# Designing a minibinder against a DUF3052 protein

An aspartate sits on a strand of our target, the lone acidic residue in a site otherwise rich in basic and hydrophobic side chains. The target is a DUF3052 domain-containing protein from a Flavobacteriaceae bacterium, possibly represented here by a single domain.

Target sequence: MTKRSSTTPLYKKLGITNDSNILVLNSPKSYIDFFSDFPVNVNIHITENRRQFEFIHVFVQTTEELEMFFKIAKKSLNNKGLLWISWPKKTSKIVSELDKFMILKYGLANGLVDTKVVSVDENWSGHKFVVRLCDRG

Starting 90-residue minibinder: SNEEELQELIGGFTKRQKKAAENYREIVRLRLKAAMNGRDLSEEEKEQIVSRYAGLMSDDDLFKGKISKEKIRRIVRAQVEIMYAAVKAQ

Backbone model:
Amino acid sequence: MTKRSSTTPLYKKLGITNDSNILVLNSPKSYIDFFSDFPVNVNIHITENRRQFEFIHVFVQTTEELEMFFKIAKKSLNNKGLLWISWPKKTSKIVSELDKFMILKYGLANGLVDTKVVSVDENWSGHKFVVRLCDRG
Amino acid sequence: SNEEELQELIGGFTKRQKKAAENYREIVRLRLKAAMNGRDLSEEEKEQIVSRYAGLMSDDDLFKGKISKEKIRRIVRAQVEIMYAAVKAQ
């Protein structure tokens, strides 16, 4: 039950569309459980493969996880795709060394640019990253 | 100067607020470096960056409800101008 925000559904905030293939890495629970409403015919991959994805969502709690899963995600990210990196809020019971500044600095230092921030739920924040305009070709 | 204006705007900040402002300044530097990539930005492009980080800073618990959105925007604008010059001088 998601009563904290009453306006735009989470899937719209994240940019998940009907009939898509998405990559979700290291989710703390079944990804669908974050959503009260979810697009139709979405194929959720939980491990990387040879394909490129237009939507990737990574959940991290440590700098080691950030480094490992960012490398996987960036290799799998289509040049026009969205990469969401989520980390625990300071108000959650999840102990983490990560904060919004570490996430922002990491993405920016590693070839991406941040475009949007959302609250994923009461425990998780997310920053959206895209490939720099100059790198899209 | 933009540095003088920035120091005046943050002069009354707590230690935690000043540390956060330093983090936002570094984020601004990295964002400008990524966006410029060897070229100048338009005033519209700079303004988009100002608006984004002013929004982020305004929603930060250290500042939300404690420092006005107008003052935060002035802080971030000063940070953008300072860091733009610094990145360009590289």
């Amino acid at each position: 039950m998601t009563k904290r925000s009453s306006t735009t559904p989470l899937y719209k905030k994240l940019g998940i569309t009907n009939d898509s293939n998405i990559l979700v890495l290291n989710s703390p629970k079944s990804y669908i459980d974050f959503f009260s409403d979810f697009p139709v015919n979405v194929n959720i991959h939980i491990t990387e493969n040879r394909r490129q994805f237009e939507f990737i969502h990574v959940f991290v709690q440590t700098t080691e996880e950030l480094e490992m899963f960012f490398k996987i995600a960036k290799k799998s990210l289509n040049n026009k795709g969205l990469l969401w990196i989520s980390w625990p809020k300071k108000t959650s019971k999840i102990v983490s060394e990560l904060d919004k500044f570490m996430i922002l600095k990491y993405g920016l230092a590693n070839g991406l640019v941040d475009t949007k921030v959302v609250s994923v739920d009461e425990n998780w924040s997310g920053h959206k990253f895209v490939v720099r305009l100059c790198d899209r070709g | 100067s933009n540095e003088e204006e920035l120091q005046e705007l943050i002069g009354g900040f707590t230690k935690r607020q000043k540390k956060a402002a330093e983090n936002y300044r570094e984020i601004v530097r990295l964002r400008l470096k990524a966006a410029m990539n060897g070229r100048d930005l338009s005033e519209e492009e700079k303004e988009q960056i100002v608006s984004r980080y002013a929004g982020l800073m305004s929603d930060d618990d250290l500042f939300k409800g404690k420092i006005s959105k107008e003052k935060i925007r002035r802080i971030v604008r000063a940070q953008v101008e300072i860091m733009y010059a610094a990145v360009k001088a590289q």

Every structure and binding change described here comes from prediction, not from the bench.

The aspartate is the target's D114, in a strand running from V113 to V117. Nearby, a target helix presents K100, F101, L104, K105 and L108. The binder's helix 2 lies mainly against that helix, and its helix 3 meets the strand. Each round mutates the template, meaning the best design so far, and is judged against it.

## 1. Y53K

In terms of predicted binding, Y53K is a large step backward from the template. The binder's Y53, on helix 3, rests against the target's D114 and hydrogen-bonds to it. Lysine could in principle pair with that aspartate, yet the mutant has no reliable bound position. Opposite charge apparently cannot replace a rigid ring with a hydroxyl.

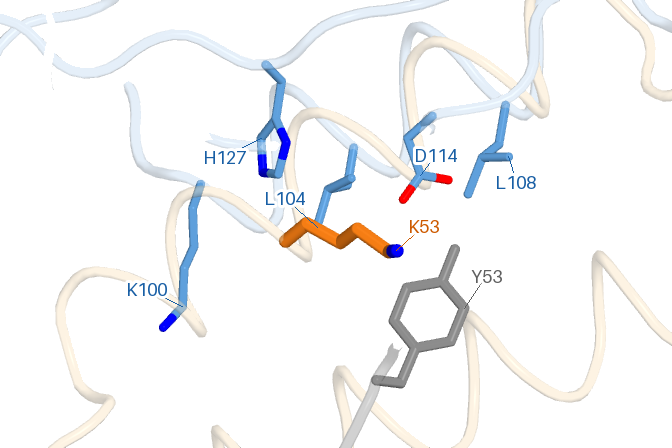
Y53K laid onto the earlier design's pose, with the old side chain gray, the new one orange and target residues, including D114 and L108, blue. The close-ups each come from a single predicted structure, whose polar contacts are dashed; only those that persist from model to model count as bonds in the text.

## 2. A34L

With A34L applied, binding is presumably enhanced. Alanine, on helix 2, only grazes the target's V113 and R132. Leucine settles against both and against G111, and a backbone hydrogen bond to R132 appears, although the binder's I27 loses touch with the target's K105. The larger hydrophobic side chain probably fills unused space beside the target's loops. A34L enters the template.

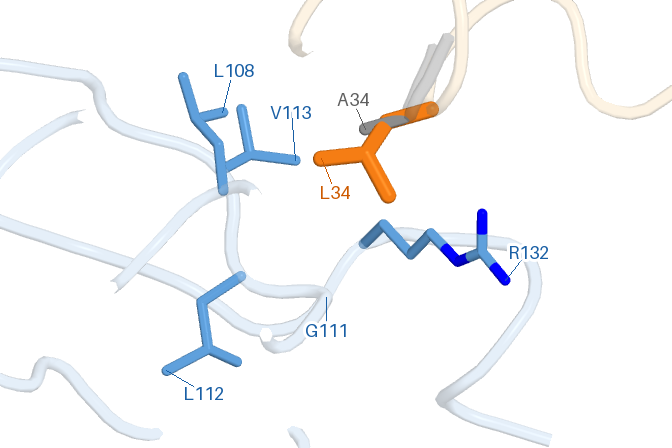
A34L beside the target's G111, V113 and R132.

## 3. R52S

Under R52S, predicted binding is much worse. The binder's R52, on helix 3, forms a salt bridge with the target's D114 and lies against T115. Serine merely brushes T115 and seems too short to reach the aspartate. Elsewhere, the binder's I27 regains its contact with the target's K105, while the binder's N23 loses its hydrogen bond to that lysine.

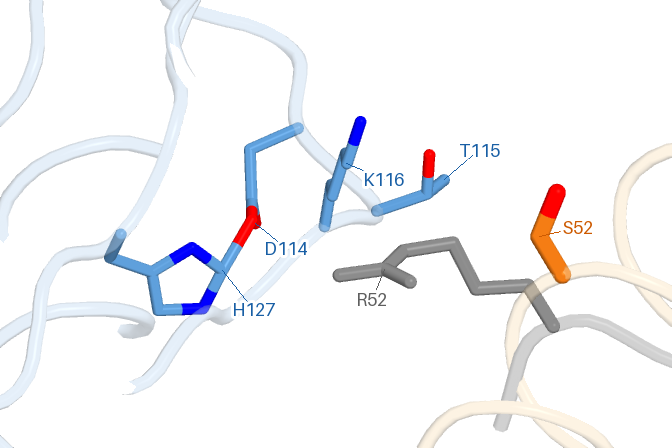
R52S near the target's D114 and T115.

## 4. Y53M

For Y53M, the predicted outcome is a large loss of affinity. Methionine offers hydrophobic bulk but cannot donate tyrosine's hydrogen bond to the target's D114, and no convincing complex emerges. Taken with the lysine result, this suggests that a flexible chain, charged or neutral, is a poor substitute for this ring.

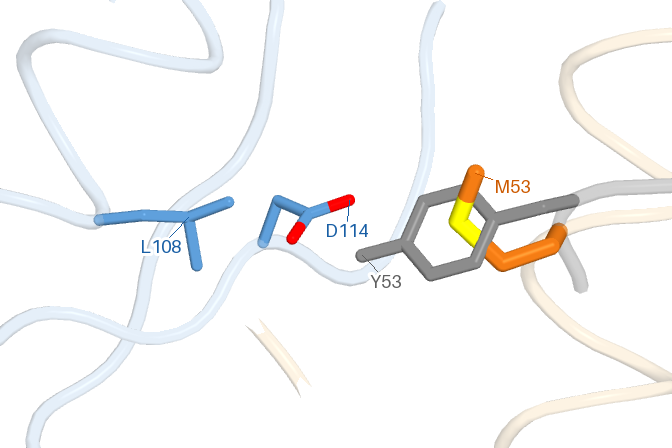
Y53M with the target's L108 and D114.

## 5. R52A

The R52A mutant should bind the target far less avidly than the template. Alanine has neither the charge for arginine's salt bridge to the target's D114 nor its reach along T115, and the binder is no longer placed with confidence. As with serine, shortening this side chain seems to remove an anchor.

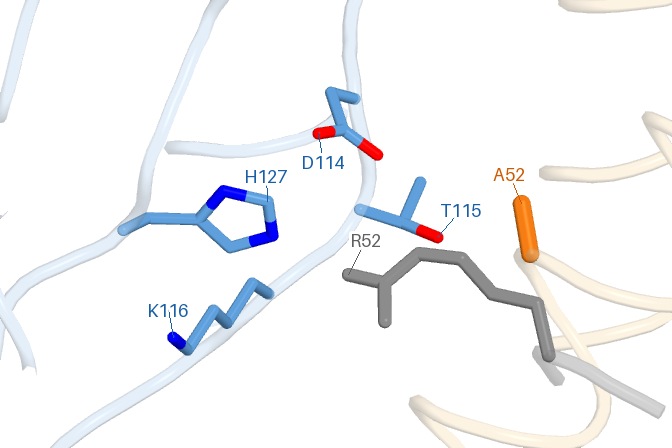
R52A near the target's D114 and T115.

## 6. L56F

In terms of expected binding, L56F falls far behind the template. The binder's L56, on helix 3, nestles against the target's V117. Phenylalanine is also hydrophobic, but broader and stiffer, so it may not fit against the strand. That remains a guess, because the mutant yields no dependable pose to inspect.

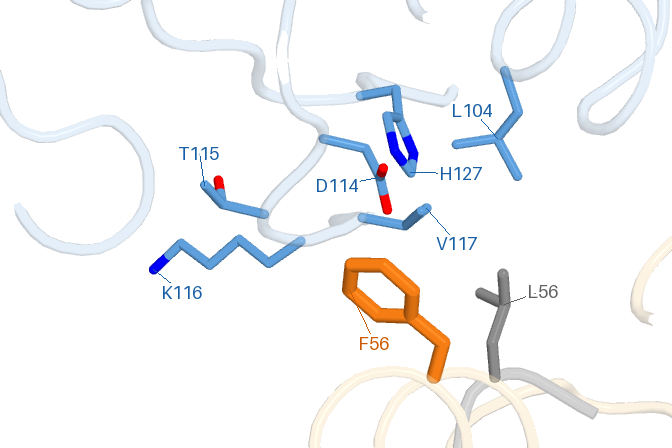
L56F among the target's L104, V117 and H127.

## 7. Y24A and R31K

With Y24A and R31K applied, binding is presumably much reduced. Both sit on helix 2, where Y24 lies against the target's F101 and hydrogen-bonds to K100, and R31 leans on the target's L108 and V113. Alanine removes the ring, while lysine keeps the charge but loses the flat guanidinium group. The bound arrangement becomes uncertain, and either mutation, or both, could be responsible.

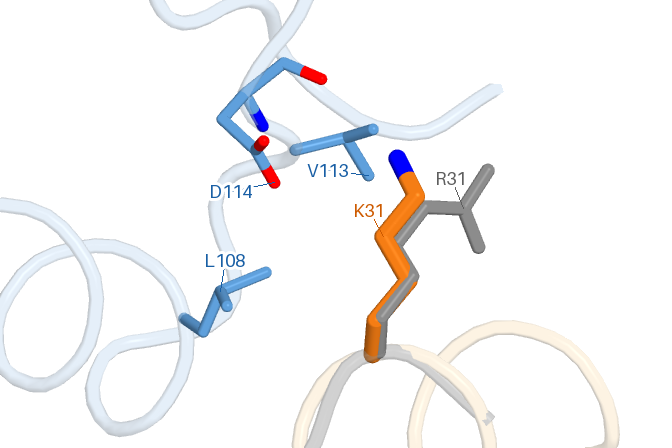
R31K laid onto the earlier design's pose, with the target's L108, V113 and D114.

## 8. R52Y

Under R52Y, modelled binding is better. Tyrosine gives up arginine's salt bridge but hydrogen-bonds to the target's D114 and to the backbone of K116, while lying against D114 and T115. The binder's I27 also regains the target's K105. A hydroxyl can both donate and accept hydrogen bonds, and holding it on a rigid ring plausibly suits this strand better than a flexible charge does. R52Y joins A34L in the template.

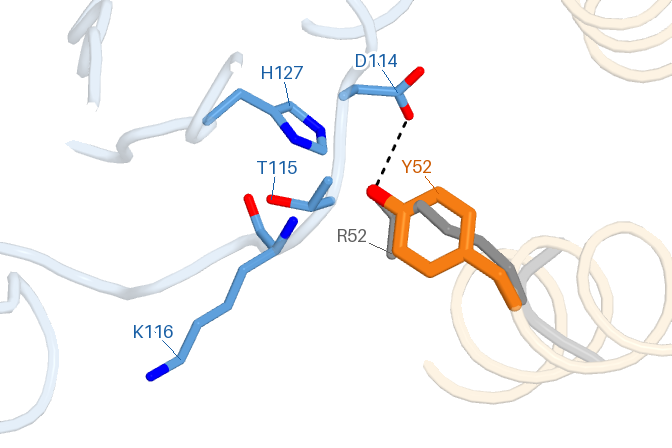
R52Y beside the target's D114, T115 and K116.

## 9. Y52I

For Y52I, the prediction is a steep drop in affinity. Short and nonpolar, isoleucine only skims the target's D114 and keeps none of tyrosine's hydrogen bonds. Helix 2 is affected too: N23 loses its hydrogen bond to the target's K105, E26 slips off K105, and I27 exchanges the target's F101 for L108. Position 52 may therefore help seat the whole binder.

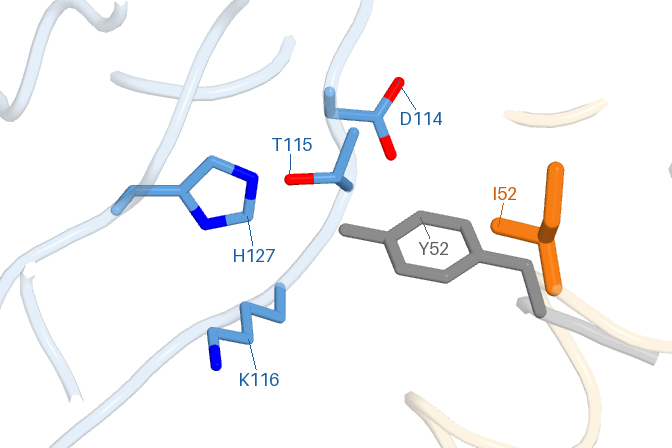
Y52I near the target's D114, T115 and K116.

## 10. E26Q and Y52R

The mutant carrying E26Q and Y52R should bind far less tightly than the template. E26, on helix 2, rests against the target's K105, whereas neutral glutamine makes no lasting contact. Arginine restores the salt bridge to the target's D114 but lacks the bond to the K116 backbone, and the binder's L56 comes away from the target's V117 and H127. Round 8 already favors tyrosine over arginine, but the share owed to E26Q is unknown.

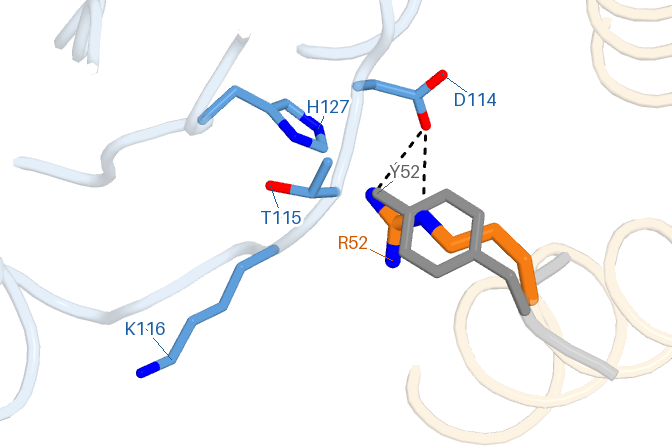
Y52R with the target's D114, T115 and K116.

## 11. I27V

In terms of predicted binding, I27V is neither a clear gain nor a clear loss. I27, on helix 2, fits against the target's F101, L104 and K105. Valine, one carbon smaller, lets go of F101 but holds the others, so the remaining hydrophobic contact appears to suffice. The template keeps isoleucine.

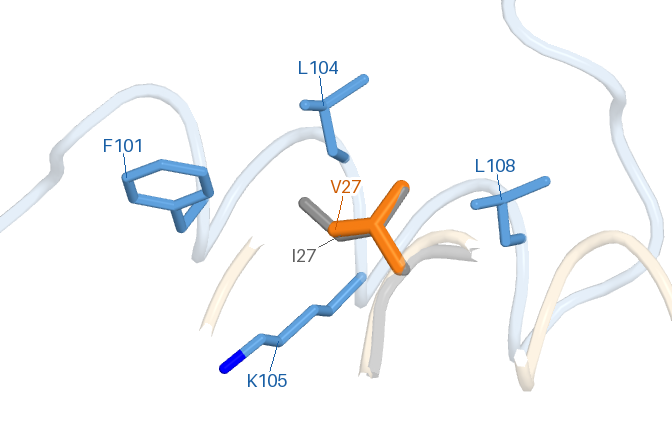
I27V facing the target's F101, L104 and K105.

## 12. R31M and D60I

With R31M and D60I applied, binding is expected to be sharply reduced. Methionine replaces the arginine lying over the target's L108 and V113, and isoleucine removes the salt bridge from D60, in a binder loop, to the target's K100. No trustworthy pose results. Losing the bridge is a plausible cause, but this round cannot separate the mutations.

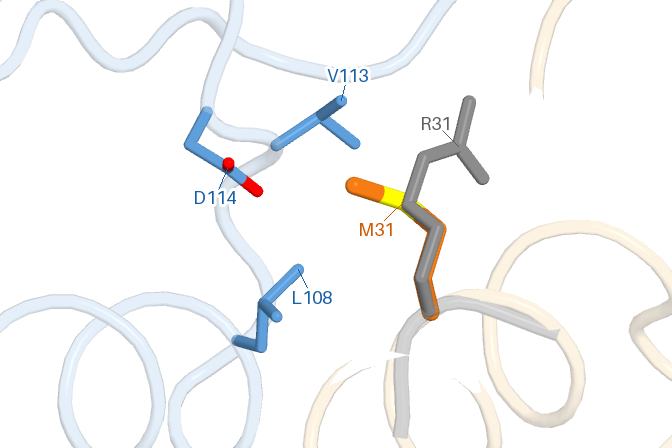
R31M laid onto the earlier design's pose, near the target's L108, V113 and D114.

## 13. Y52F

Under Y52F, computed binding is far worse. Phenylalanine still lies along the target's D114, T115 and K116, but the hydrogen bonds to D114 and the K116 backbone are gone, and the binder's Y53 no longer rests against D114. Only a hydroxyl distinguishes the two side chains, so this is good evidence that the polar tip matters and the ring alone is insufficient.

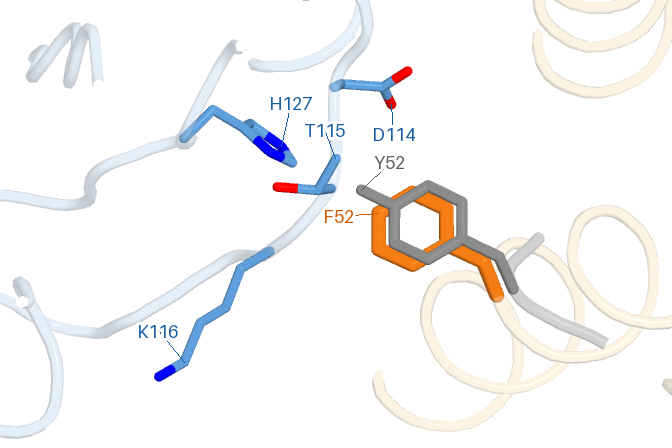
Y52F along the target's D114, T115 and K116.

## 14. Y24L

For Y24L, the expected outcome is a major loss of affinity. Leucine is hydrophobic, but it can reproduce neither tyrosine's aromatic contact with the target's F101 nor its hydrogen bond to K100, and the binder finds no well-defined position. This isolates position 24 as sensitive, without showing whether the ring or the hydroxyl matters more.

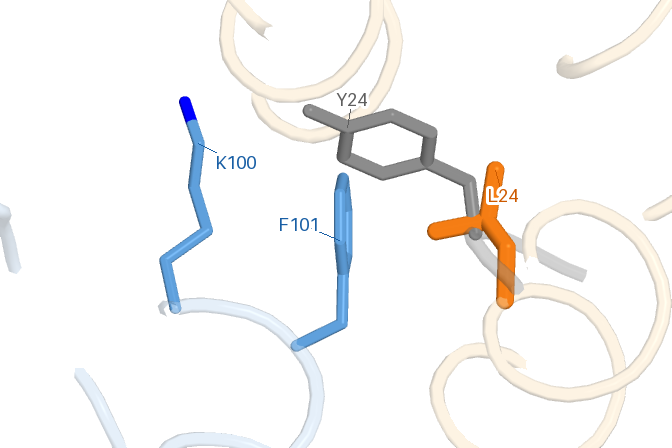
Y24L beside the target's K100 and F101.

## 15. A20V and Q48E

The mutant carrying A20V and Q48E should bind more avidly than the template. On helix 2, valine makes firm contact with the target's F101, which alanine hardly reaches. Position 48, on helix 3, has no persistent target contact as either glutamine or glutamate. The added hydrophobic contact is a tempting explanation, but extra negative charge might also suit this basic site, and neither mutation is tested alone.

The binder's Y24 loses its hydrogen bond to the target's K100, hinting that its ring matters more than that bond. Both mutations enter the template.

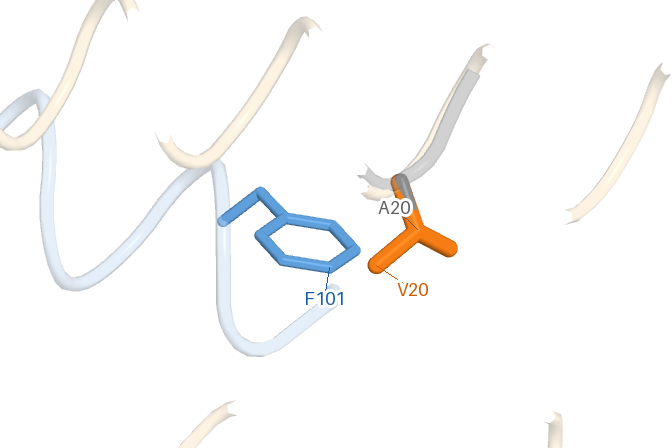
A20V next to the target's F101.

## 16. I27A

In terms of modelled binding, I27A is a long way behind the template. Alanine keeps contact with the target's L104 but loses F101 and K105. Since valine is tolerated in round 11, this position seems to need a minimum of hydrophobic bulk that a lone methyl group cannot supply.

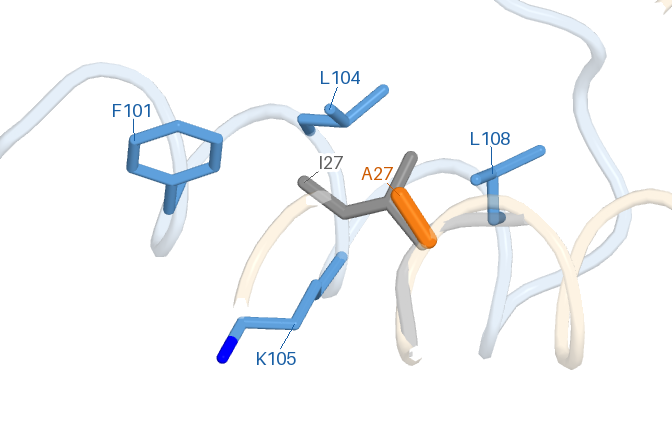
I27A facing the target's F101, L104 and K105.

## What the target wants from a binder

The best design overall comes from round 15 and carries A20V, A34L, Q48E and R52Y. It is predicted to bind far better than the starting design, with a confidently modelled interface.

Final sequence: SNEEELQELIGGFTKRQKKVAENYREIVRLRLKLAMNGRDLSEEEKEEIVSYYAGLMSDDDLFKGKISKEKIRRIVRAQVEIMYAAVKAQ

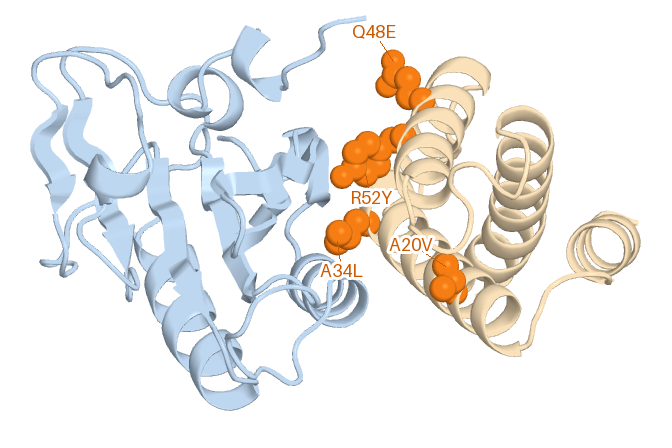
The whole final complex, with the target pale blue, the binder pale orange and the side chains that differ from the start as orange spheres.

Along the target's strand, the predictions favor side chains that combine reach with a hydrogen-bonding tip. The binder's Y52 and Y53 both engage the target's D114, and Y52 also reaches the K116 backbone. Arginine is second best at 52, where short or wholly nonpolar residues fare badly. At 53, avoid lysine and methionine, and at 56, keep leucine over phenylalanine against the target's V117 and H127.

Along the target's helix, they favor well-fitted hydrophobic contact: tyrosine rather than leucine at binder position 24 against F101, isoleucine or valine rather than alanine at 27 against L104 and K105, and leucine at 34 against L108, G111 and R132. Valine at 20 and glutamate at 48 are supported only as a pair.

The binder's N23, E26 and L30 meet the target's K105, its R31 covers L108 and V113, and its D60 pairs with K100. None of these is mutated alone, so keeping them is the cautious choice. Above all, the predictions disfavor trading the polar groups that face the target's D114 for purely hydrophobic ones.